Antibody variants against a GAF domain-containing protein

The target was a GAF domain-containing protein from Erysipelotrichaceae, with the sequence: MKTILNKQICAFLEESDKIAALSNVSACIQMSYKNINWVGFYFVKDDQLILGPFQGKPACTRIPFDKGVCGKCYRDKSVQRIDNVLAFSGHIACDCDSRSELCVPIIVNGKCVGEIDIDSPITSRFGQEEENEMLQAAYDIAQAYLQHHWI

The starting antibody Fv, numbered sequentially along each chain, was: VH: EVQLVQSGAEVKKPGSSVKVSCKASGGNFRFSTISWVRQAPGQGLEWMGGILLIDGSANYAQKFQGRVTITADESTSTAYMELSSLRSEDTAVYYCARFLFYRDGDDENFGSWGQGTLVTVSS VL: NFMLTQPHSVSESPGKTVTISCTRSSGSIDIEWVYWYQQRPGSAPTTVIYFDDERPSGVPDRFSGSIDSSSNSASLTISGLKTEDEADYYCQSLDYSTNENVFGGGTKLTVL

This is the structural model for those sequences.
């Protein structure tokens, strides 16, 4: 069921400090997925999405819930797999080199507390296998939220 | 630097088992995958299986499923491969290879290979 | 699952350049990293390329790796060939669907 990457992520989630753990999780994903140019977290805080640990170029620090792929991920509490971000209505151009995106919500006790967000410079980079793998990662991160009291 | 040292050569009879060890030094052993790869005389490299050291989970090539067992001991930084029901066609050099998924300086993710262990199966 | 196909052998003269191909039979070469290993006669393999095109410390810069998405293949290029480059070369990638490491069949490089 769990992939090798999922198990590696679980190892990094043994760390009780949220920023340290998720910093290494973002680095692990970056090292495992070729042809991506950004991977990181946004946290739900102060009625918006706030930039968390990431790998890649500097990104939008704050994303309103009604904007972008990340905003739609939050509103729908569902994965957003976008084959062409330039065709996405309401796109926020945090990185002009991005062409496809995978955004997965982290759900703790029925509430979205944050998101895993991954960008690629090529279109259609993410398929069902990556979606399933990141959904499992988000589930494991949600368990770490509970275990380590990150709420 | 990551170094892998394997146990010495073995001569075995058909039907028996062999257990080869692979001791790692350097790097973070827990954040490693150890693969086992064999090479019959005059042949190419054939992946047998591997182990993810963080939870000890192993996976095996379909050809070897049911005959190979891969384990590890974190306290000694050693991985093991055991092949049972040996046949003459199992005569090969057996290699371990290690990949880190944790940064340890000088691009340690390129993989390191053990020196190889010759296993000869003859009646 | 997929196969990685390499030529059985290549030969070339010292000082020249050789390219060894590694073609993936199904799924995209762009998804999983490609590694290249050199195995000199009587020796264990050593890594000469990782992550498609990176060289470990100590590997000469005349070794290079590349990806050609249109042919779904990887290549190892060795320029300025030396007699010590005579070896077997293997490509390898991960089969993501099975978590199996897939090796190419190997290419024997002869330096004449």
């Amino acid at each position: 069921m769990k992939t090798i990457l999922n198990k590696q992520i679980c190892a990094f989630l043994e760390e009780s400090d949220k920023i340290a753990a998720l910093s290494n999780v973002s680095a692990c994903i970056q090292m495992s997925y070729k042809n991506i140019n950004w991977v990181g977290f946004y946290f739900v805080k102060d009625d918006q999405l706030i930039l968390g640990p990431f790998q890649g170029k500097p990104a939008c620090t704050r994303i309103p819930f009604d904007k972008g792929v990340c905003g739609k991920c939050y509103r729908d509490k569902s994965v957003q797999r976008i084959d062409n971000v330039l065709a996405f209505s309401g796109h926020i151009a945090c990185d002009c080199d991005s062409r496809s995106e995978l955004c997965v919500p982290i759900i703790v006790n029925g509430k979205c507390v944050g998101e895993i967000d991954i960008d690629s410079p090529i279109t259609s980079r993410f398929g069902q296998e990556e979606e399933n793998e990141m959904l499992q990662a988000a589930y494991d991160i949600a368990q770490a939220y509970l275990q380590h009291h990150w709420i | 630097e990551v170094q892998l040292v394997q146990s010495g050569a073995e001569v075995k009879k058909p039907g028996s088992s062999v257990k080869v060890s692979c001791k790692a030094s350097g790097g973070n052993f827990r954040f490693s995958t150890i693969s086992w790869v064999r090479q019959a005389p005059g042949q190419g490299l054939e992946w047998m299986g591997g182990i993810l050291l963080i939870d000890g989970s192993a996976n095996y090539a379909q050809k070897f499923q049911g005959r190979v067992t891969i384990t590890a001991d974190e306290s000694t930084s050693t991985a093991y491969m055991e092949l049972s029901s040996l046949r003459s066609e199992d005569t090969a050099v057996y290699y371990c290879a290690r990949f880190l998924f944790y940064r340890d300086g000088d691009d340690e993710n390129f993989g390191s290979w053990g020196q190889g262990t010759l296993v000869t199966v003859s009646s | 699952n997929f196969m990685l196909t390499q030529p059985h052998s290549v030969s070339e003269s010292p000082g020249k350049t050789v390219t060894i191909s590694c073609t993936r039979s199904s799924g995209s070469i762009d998804i999983e990293w490609v590694y290249w290993y050199q195995q000199r006669p009587g020796s264990a393999p050593t890594t000469v390329i990782y992550f498609d095109d990176e060289r470990p410390s100590g590997v000469p810069d005349r070794f290079s790796g590349s990806i050609d998405s249109s042919s779904n293949s990887a290549s190892l290029t060795i320029s300025g060939l030396k007699t010590e480059d005579e070896a077997d070369y293997y490509c390898q990638s991960l089969d993501y669907s099975t978590n199996e490491n897939v090796f190419g069949g190997g290419t024997k490089l002869t330096v004449l």

All structures and effects described here are predictions from a structural model, plausible but untested by experiment.

In the first round, VL Asn99 in CDR-L3 was mutated to Glu, which was predicted to improve binding. Asn had rested against target Ile4. Glu kept that contact, reached target Thr3 and formed a hydrogen bond to the Ile4 backbone, probably helped by its extra length. This variant became the reference, the best design so far and the base for further mutation.

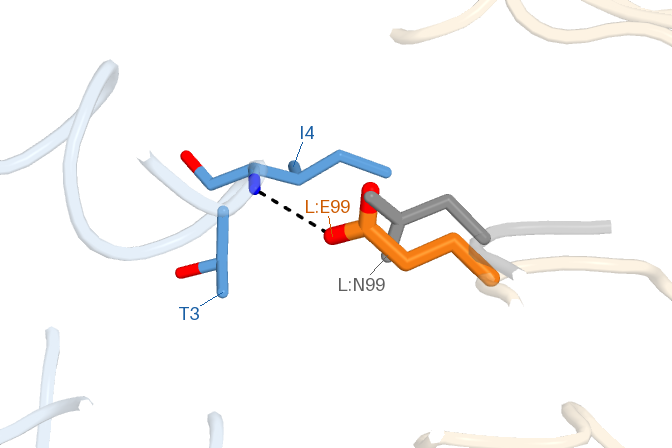
VL Asn99 to Glu beside target Thr3 and Ile4, with the old side chain gray, the new one orange and target residues blue. Only one of the repeated predictions is pictured each time, with dashes for its possible hydrogen bonds; the text goes by what most predictions agree on, which may be fewer bonds.

Round two combined VL Trp33 to Thr in CDR-L1 with VL Glu99 to Leu. Predicted binding was greatly reduced, and the pair was discarded. Trp33 had lain against target Lys34 and hydrogen-bonded to the backbone of target Met31. The variant could not be placed reliably on the target. Loss of the large indole ring, of the Glu99 hydrogen bond, or of both may have been responsible.

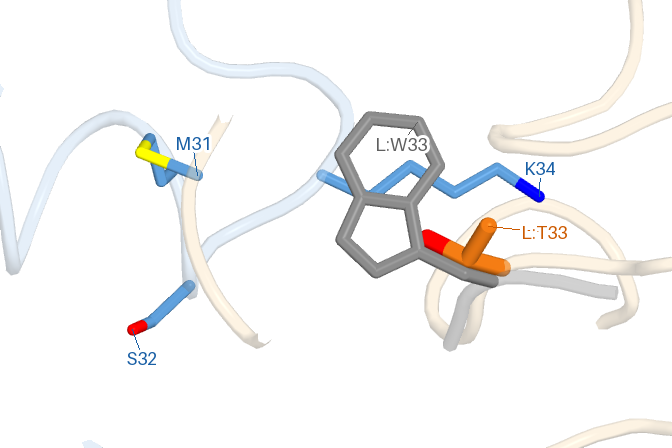
VL Trp33 to Thr, with target Met31, Ser32 and Lys34.

Round three changed VL Asp30 to Leu in CDR-L1 and was favored by the calculation. The backbone hydrogen bond to target Asn35 persisted, while Leu added a contact with target Ile122. Covering this hydrophobic side chain, a task poorly suited to Asp, likely explained the gain. Leu30 was carried forward.

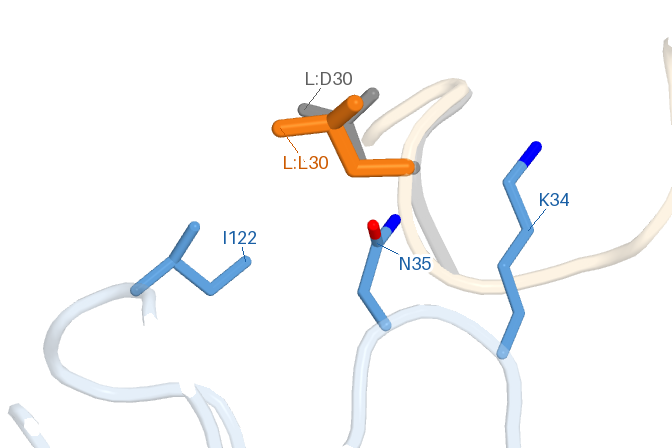
VL Asp30 to Leu, with target Lys34, Asn35 and Ile122.

In round four, VL Tyr96 to Lys in CDR-L3 was predicted to strengthen binding. Tyr had lain across target Glu129, Glu130 and Glu133, donating a hydrogen bond to Glu133. Lys exchanged these contacts for a salt bridge to Glu133, suggesting that this acidic helix was better matched by a positive charge than by an aromatic ring. Lys96 joined the reference.

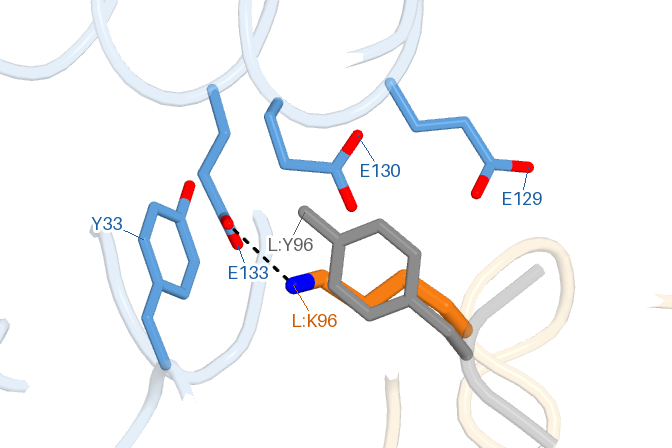
VL Tyr96 to Lys, with target Glu129, Glu130 and Glu133.

Round five introduced VH Asp55 to Pro in CDR-H2, which was predicted to be strongly deleterious. Asp had only grazed target Lys7, whereas Pro sat against it. VH Leu52 also gained contact with target Gln8, and VH Arg103 with target Met31. These additions did not explain the result, although the rigid proline backbone may have strained the loop. Asp55 was retained.

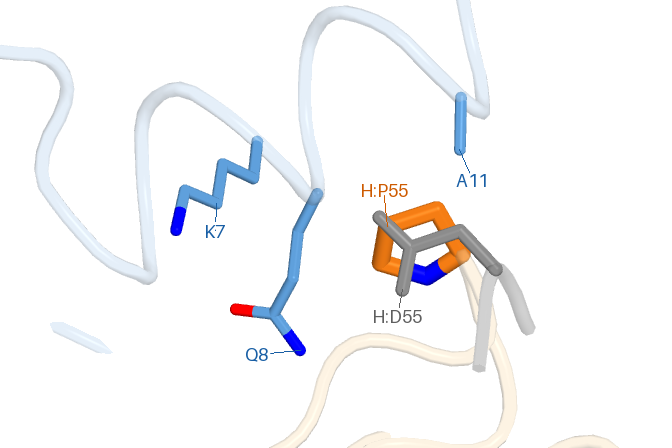
VH Asp55 to Pro near target Lys7, Gln8 and Ala11, with the old binder overlaid on the new pose.

In round six, VL Glu99 to Tyr was predicted to weaken binding. Tyr still touched target Thr3 and Ile4, and it hydrogen-bonded to target Glu133, whose negative charge had lain close to that of Glu99. A salt bridge also appeared between VH Asp55 and target Lys7. The hydrogen bond to the Ile4 backbone was lost, however, and apparently mattered more than these gains. The reference kept Glu99.

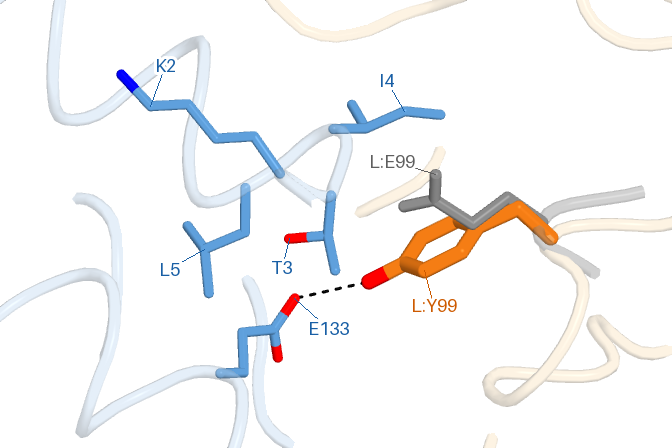
VL Glu99 to Tyr, with target Thr3, Ile4 and Glu133.

Round seven, VH Ile54 to Arg in CDR-H2, was strongly disfavored by the calculation. Ile had contacted target Lys7 and Ala11. Arg kept the Ala11 contact and formed a salt bridge with target Glu14, but left Lys7. Elsewhere, VH Tyr102 lost contact with target Phe12, and VL Glu32 came near the like-charged target Glu130. The new ion pair seemingly could not offset the poorer fit, and Ile54 stayed.

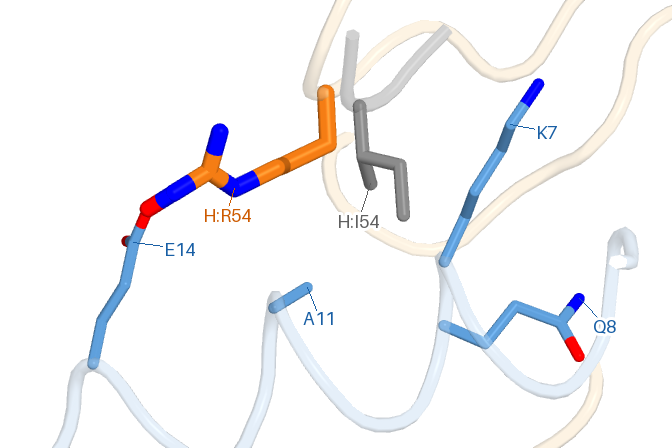
VH Ile54 to Arg, with target Lys7, Gln8, Ala11 and Glu14.

Round eight paired VH Thr33 to Asp in CDR-H1 with VH Phe99 to Asn in CDR-H3. Predicted binding was improved, and both entered the reference. Neither position touched the target consistently before or after, so the contacts offered no explanation. An indirect effect on loop shape was possible, but neither mutation could be credited alone.

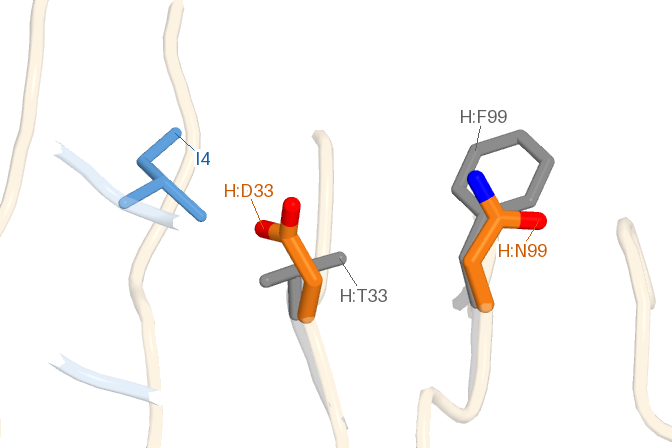
VH Thr33 to Asp and VH Phe99 to Asn, with target Ile4.

In round nine, VL Ile29 to Thr in CDR-L1 was predicted to impair binding severely. Ile29 had hydrogen-bonded to target Lys34 through its backbone, which Thr could in principle also do, yet the variant gave no dependable model of the complex. The larger, hydrophobic Ile may have held the loop in shape, and it was retained.

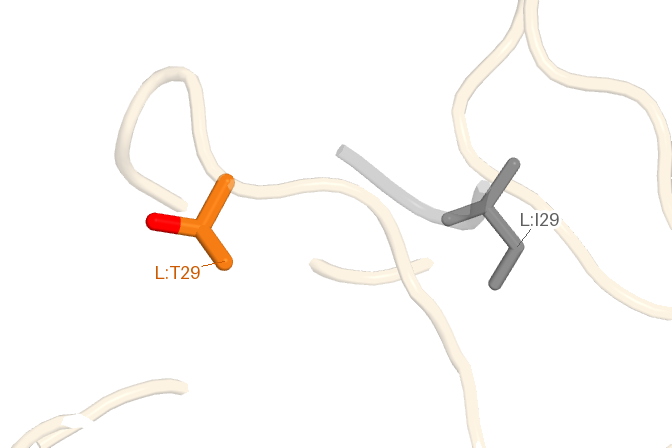
VL Ile29 to Thr, overlaid on the earlier design's pose, with no target residue near enough to draw.

Round ten combined VL Asp52 to Leu in CDR-L2 with VL Lys96 to Leu, and predicted binding was sharply reduced. The original residues had formed salt bridges with target Lys34 and Glu133, respectively. The variant's binding mode was uncertain, but Leu could supply neither charge. This was a plausible cause, though the share of each mutation was unknown. Neither was kept.

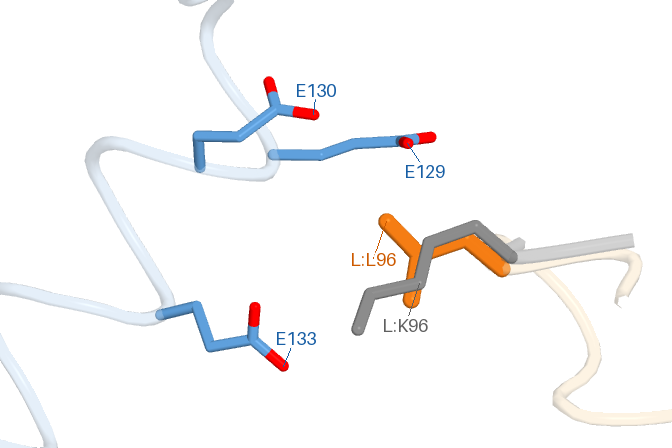
VL Lys96 to Leu, with target Glu129, Glu130 and Glu133.

In round eleven, VH Phe101 to Gln and VH Phe110 to Trp, both in CDR-H3, were together predicted to be deleterious. Phe101 had nestled against target Gln8 and Phe12, whereas Gln only brushed Gln8 and Met31. Trp110 reached target Met31 from a position that had lacked a stable contact. The lost aromatic packing may have outweighed this addition, but the mutations were not tested separately. The reference stood.

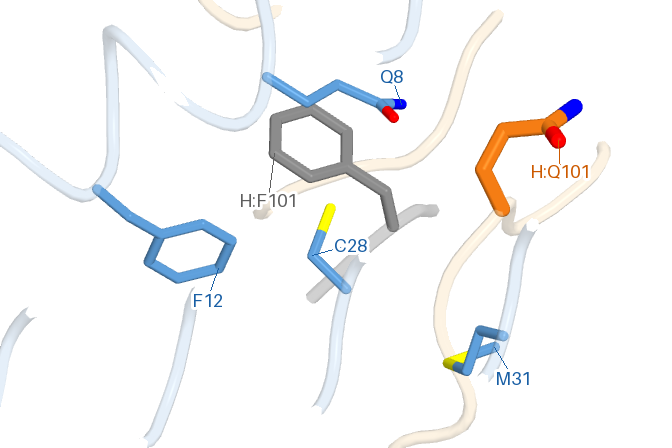
VH Phe101 to Gln, with target Gln8, Phe12, Cys28 and Met31.

Round twelve changed VL Asp52 to Glu, which was predicted to weaken binding greatly. Both residues lay against target Lys34 and formed a salt bridge with it, so the contacts did not account for the difference. The extra methylene group may have been hard to accommodate. Asp52 remained.

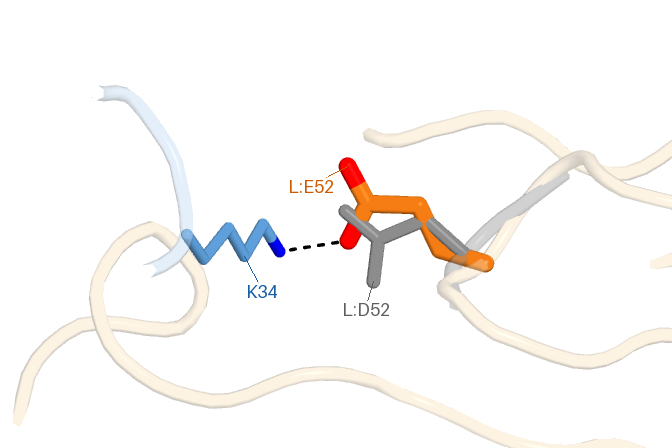
VL Asp52 to Glu, with target Lys34.

Round thirteen joined VL Ile31 to Gln in CDR-L1 with VL Glu99 to Val. The calculation strongly disfavored the pair, and it was dropped. Ile31 had leaned on target Arg125, while Gln merely skimmed target Lys34. Val99 still touched target Ile4 but lost the backbone hydrogen bond and the Thr3 contact. VL Asp52 also lost its packing against Lys34, although VH Asp55 gained packing and a salt bridge with target Lys7. Either mutation, or both, could have caused the decline.

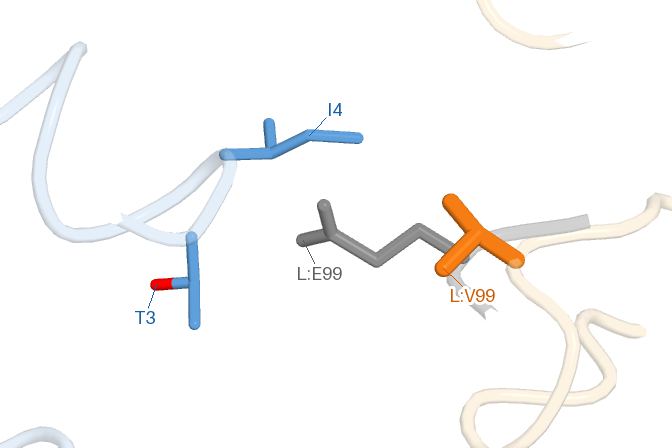
VL Glu99 to Val, with target Thr3 and Ile4.

In round fourteen, VL Leu30 to Gly was predicted to impair binding. The Gly backbone hydrogen-bonded to target Lys34 as well as Asn35, but the contact with target Ile122 vanished, as did the packing of VL Asp52 against Lys34. Since Leu outperformed both Asp and Gly, its hydrophobic contact was the likely advantage, and it was kept.

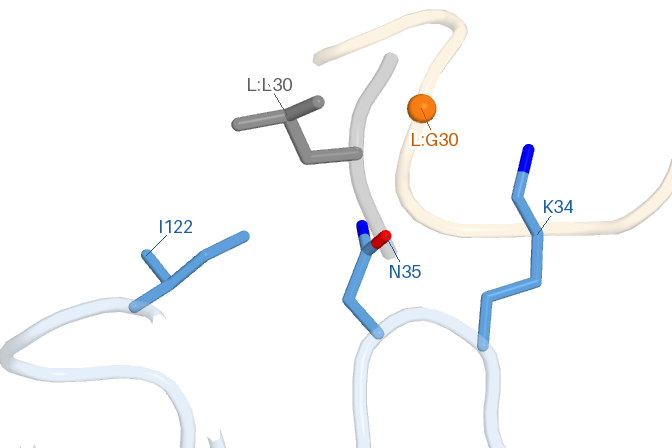
VL Leu30 to Gly, with target Lys34, Asn35 and Ile122.

The best design overall was the reference established in round eight, whose predicted binding was greatly improved over the start and whose interface was modelled with confidence. It carried VH Thr33 to Asp, VH Phe99 to Asn, VL Asp30 to Leu, VL Tyr96 to Lys and VL Asn99 to Glu.

Its sequence was: VH: EVQLVQSGAEVKKPGSSVKVSCKASGGNFRFSDISWVRQAPGQGLEWMGGILLIDGSANYAQKFQGRVTITADESTSTAYMELSSLRSEDTAVYYCARNLFYRDGDDENFGSWGQGTLVTVSS VL: NFMLTQPHSVSESPGKTVTISCTRSSGSILIEWVYWYQQRPGSAPTTVIYFDDERPSGVPDRFSGSIDSSSNSASLTISGLKTEDEADYYCQSLDKSTEENVFGGGTKLTVL

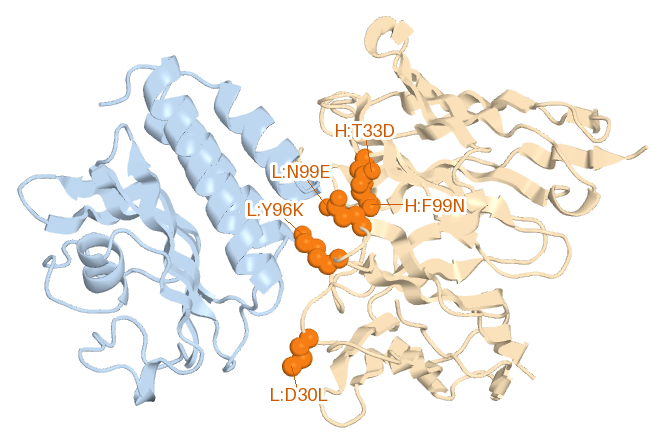
The final complex, with the target pale blue, the binder pale orange and side chains that differ from the start as orange spheres.

Taken together, the predictions favored a binder that gripped the target segment from Met31 to Asn35 with VL. Backbone hydrogen bonds came from VL Ile29, Leu30 and Glu32, aromatic contacts from VL Trp33 and Phe51, and a short acidic partner for target Lys34 from VL Asp52. Around this core, they favored aliphatic side chains at VL 30 and 31 against target Ile122 and Arg125, a positive charge at VL 96 facing target Glu133, and Glu at VL 99 to reach the backbone of target Ile4. VH covered the target helix from Lys7 to Glu14, using hydrophobic Leu52, Ile54 and Phe101 alongside polar contacts from Arg30 and Ser57. Asp at VH 33 and Asn at VH 99 were favored as a pair.

The predictions argued against Pro at VH 55, Arg at VH 54, Gly at VL 30 and Tyr at VL 99, and even against the modest changes to Thr at VL 29 and Glu at VL 52. Evidence against replacing VL Ile31, VL Trp33 and VH Phe101 came only from paired mutations. Added contacts alone were a poor guide, since several variants gained a salt bridge or hydrogen bond and were still predicted to bind more weakly.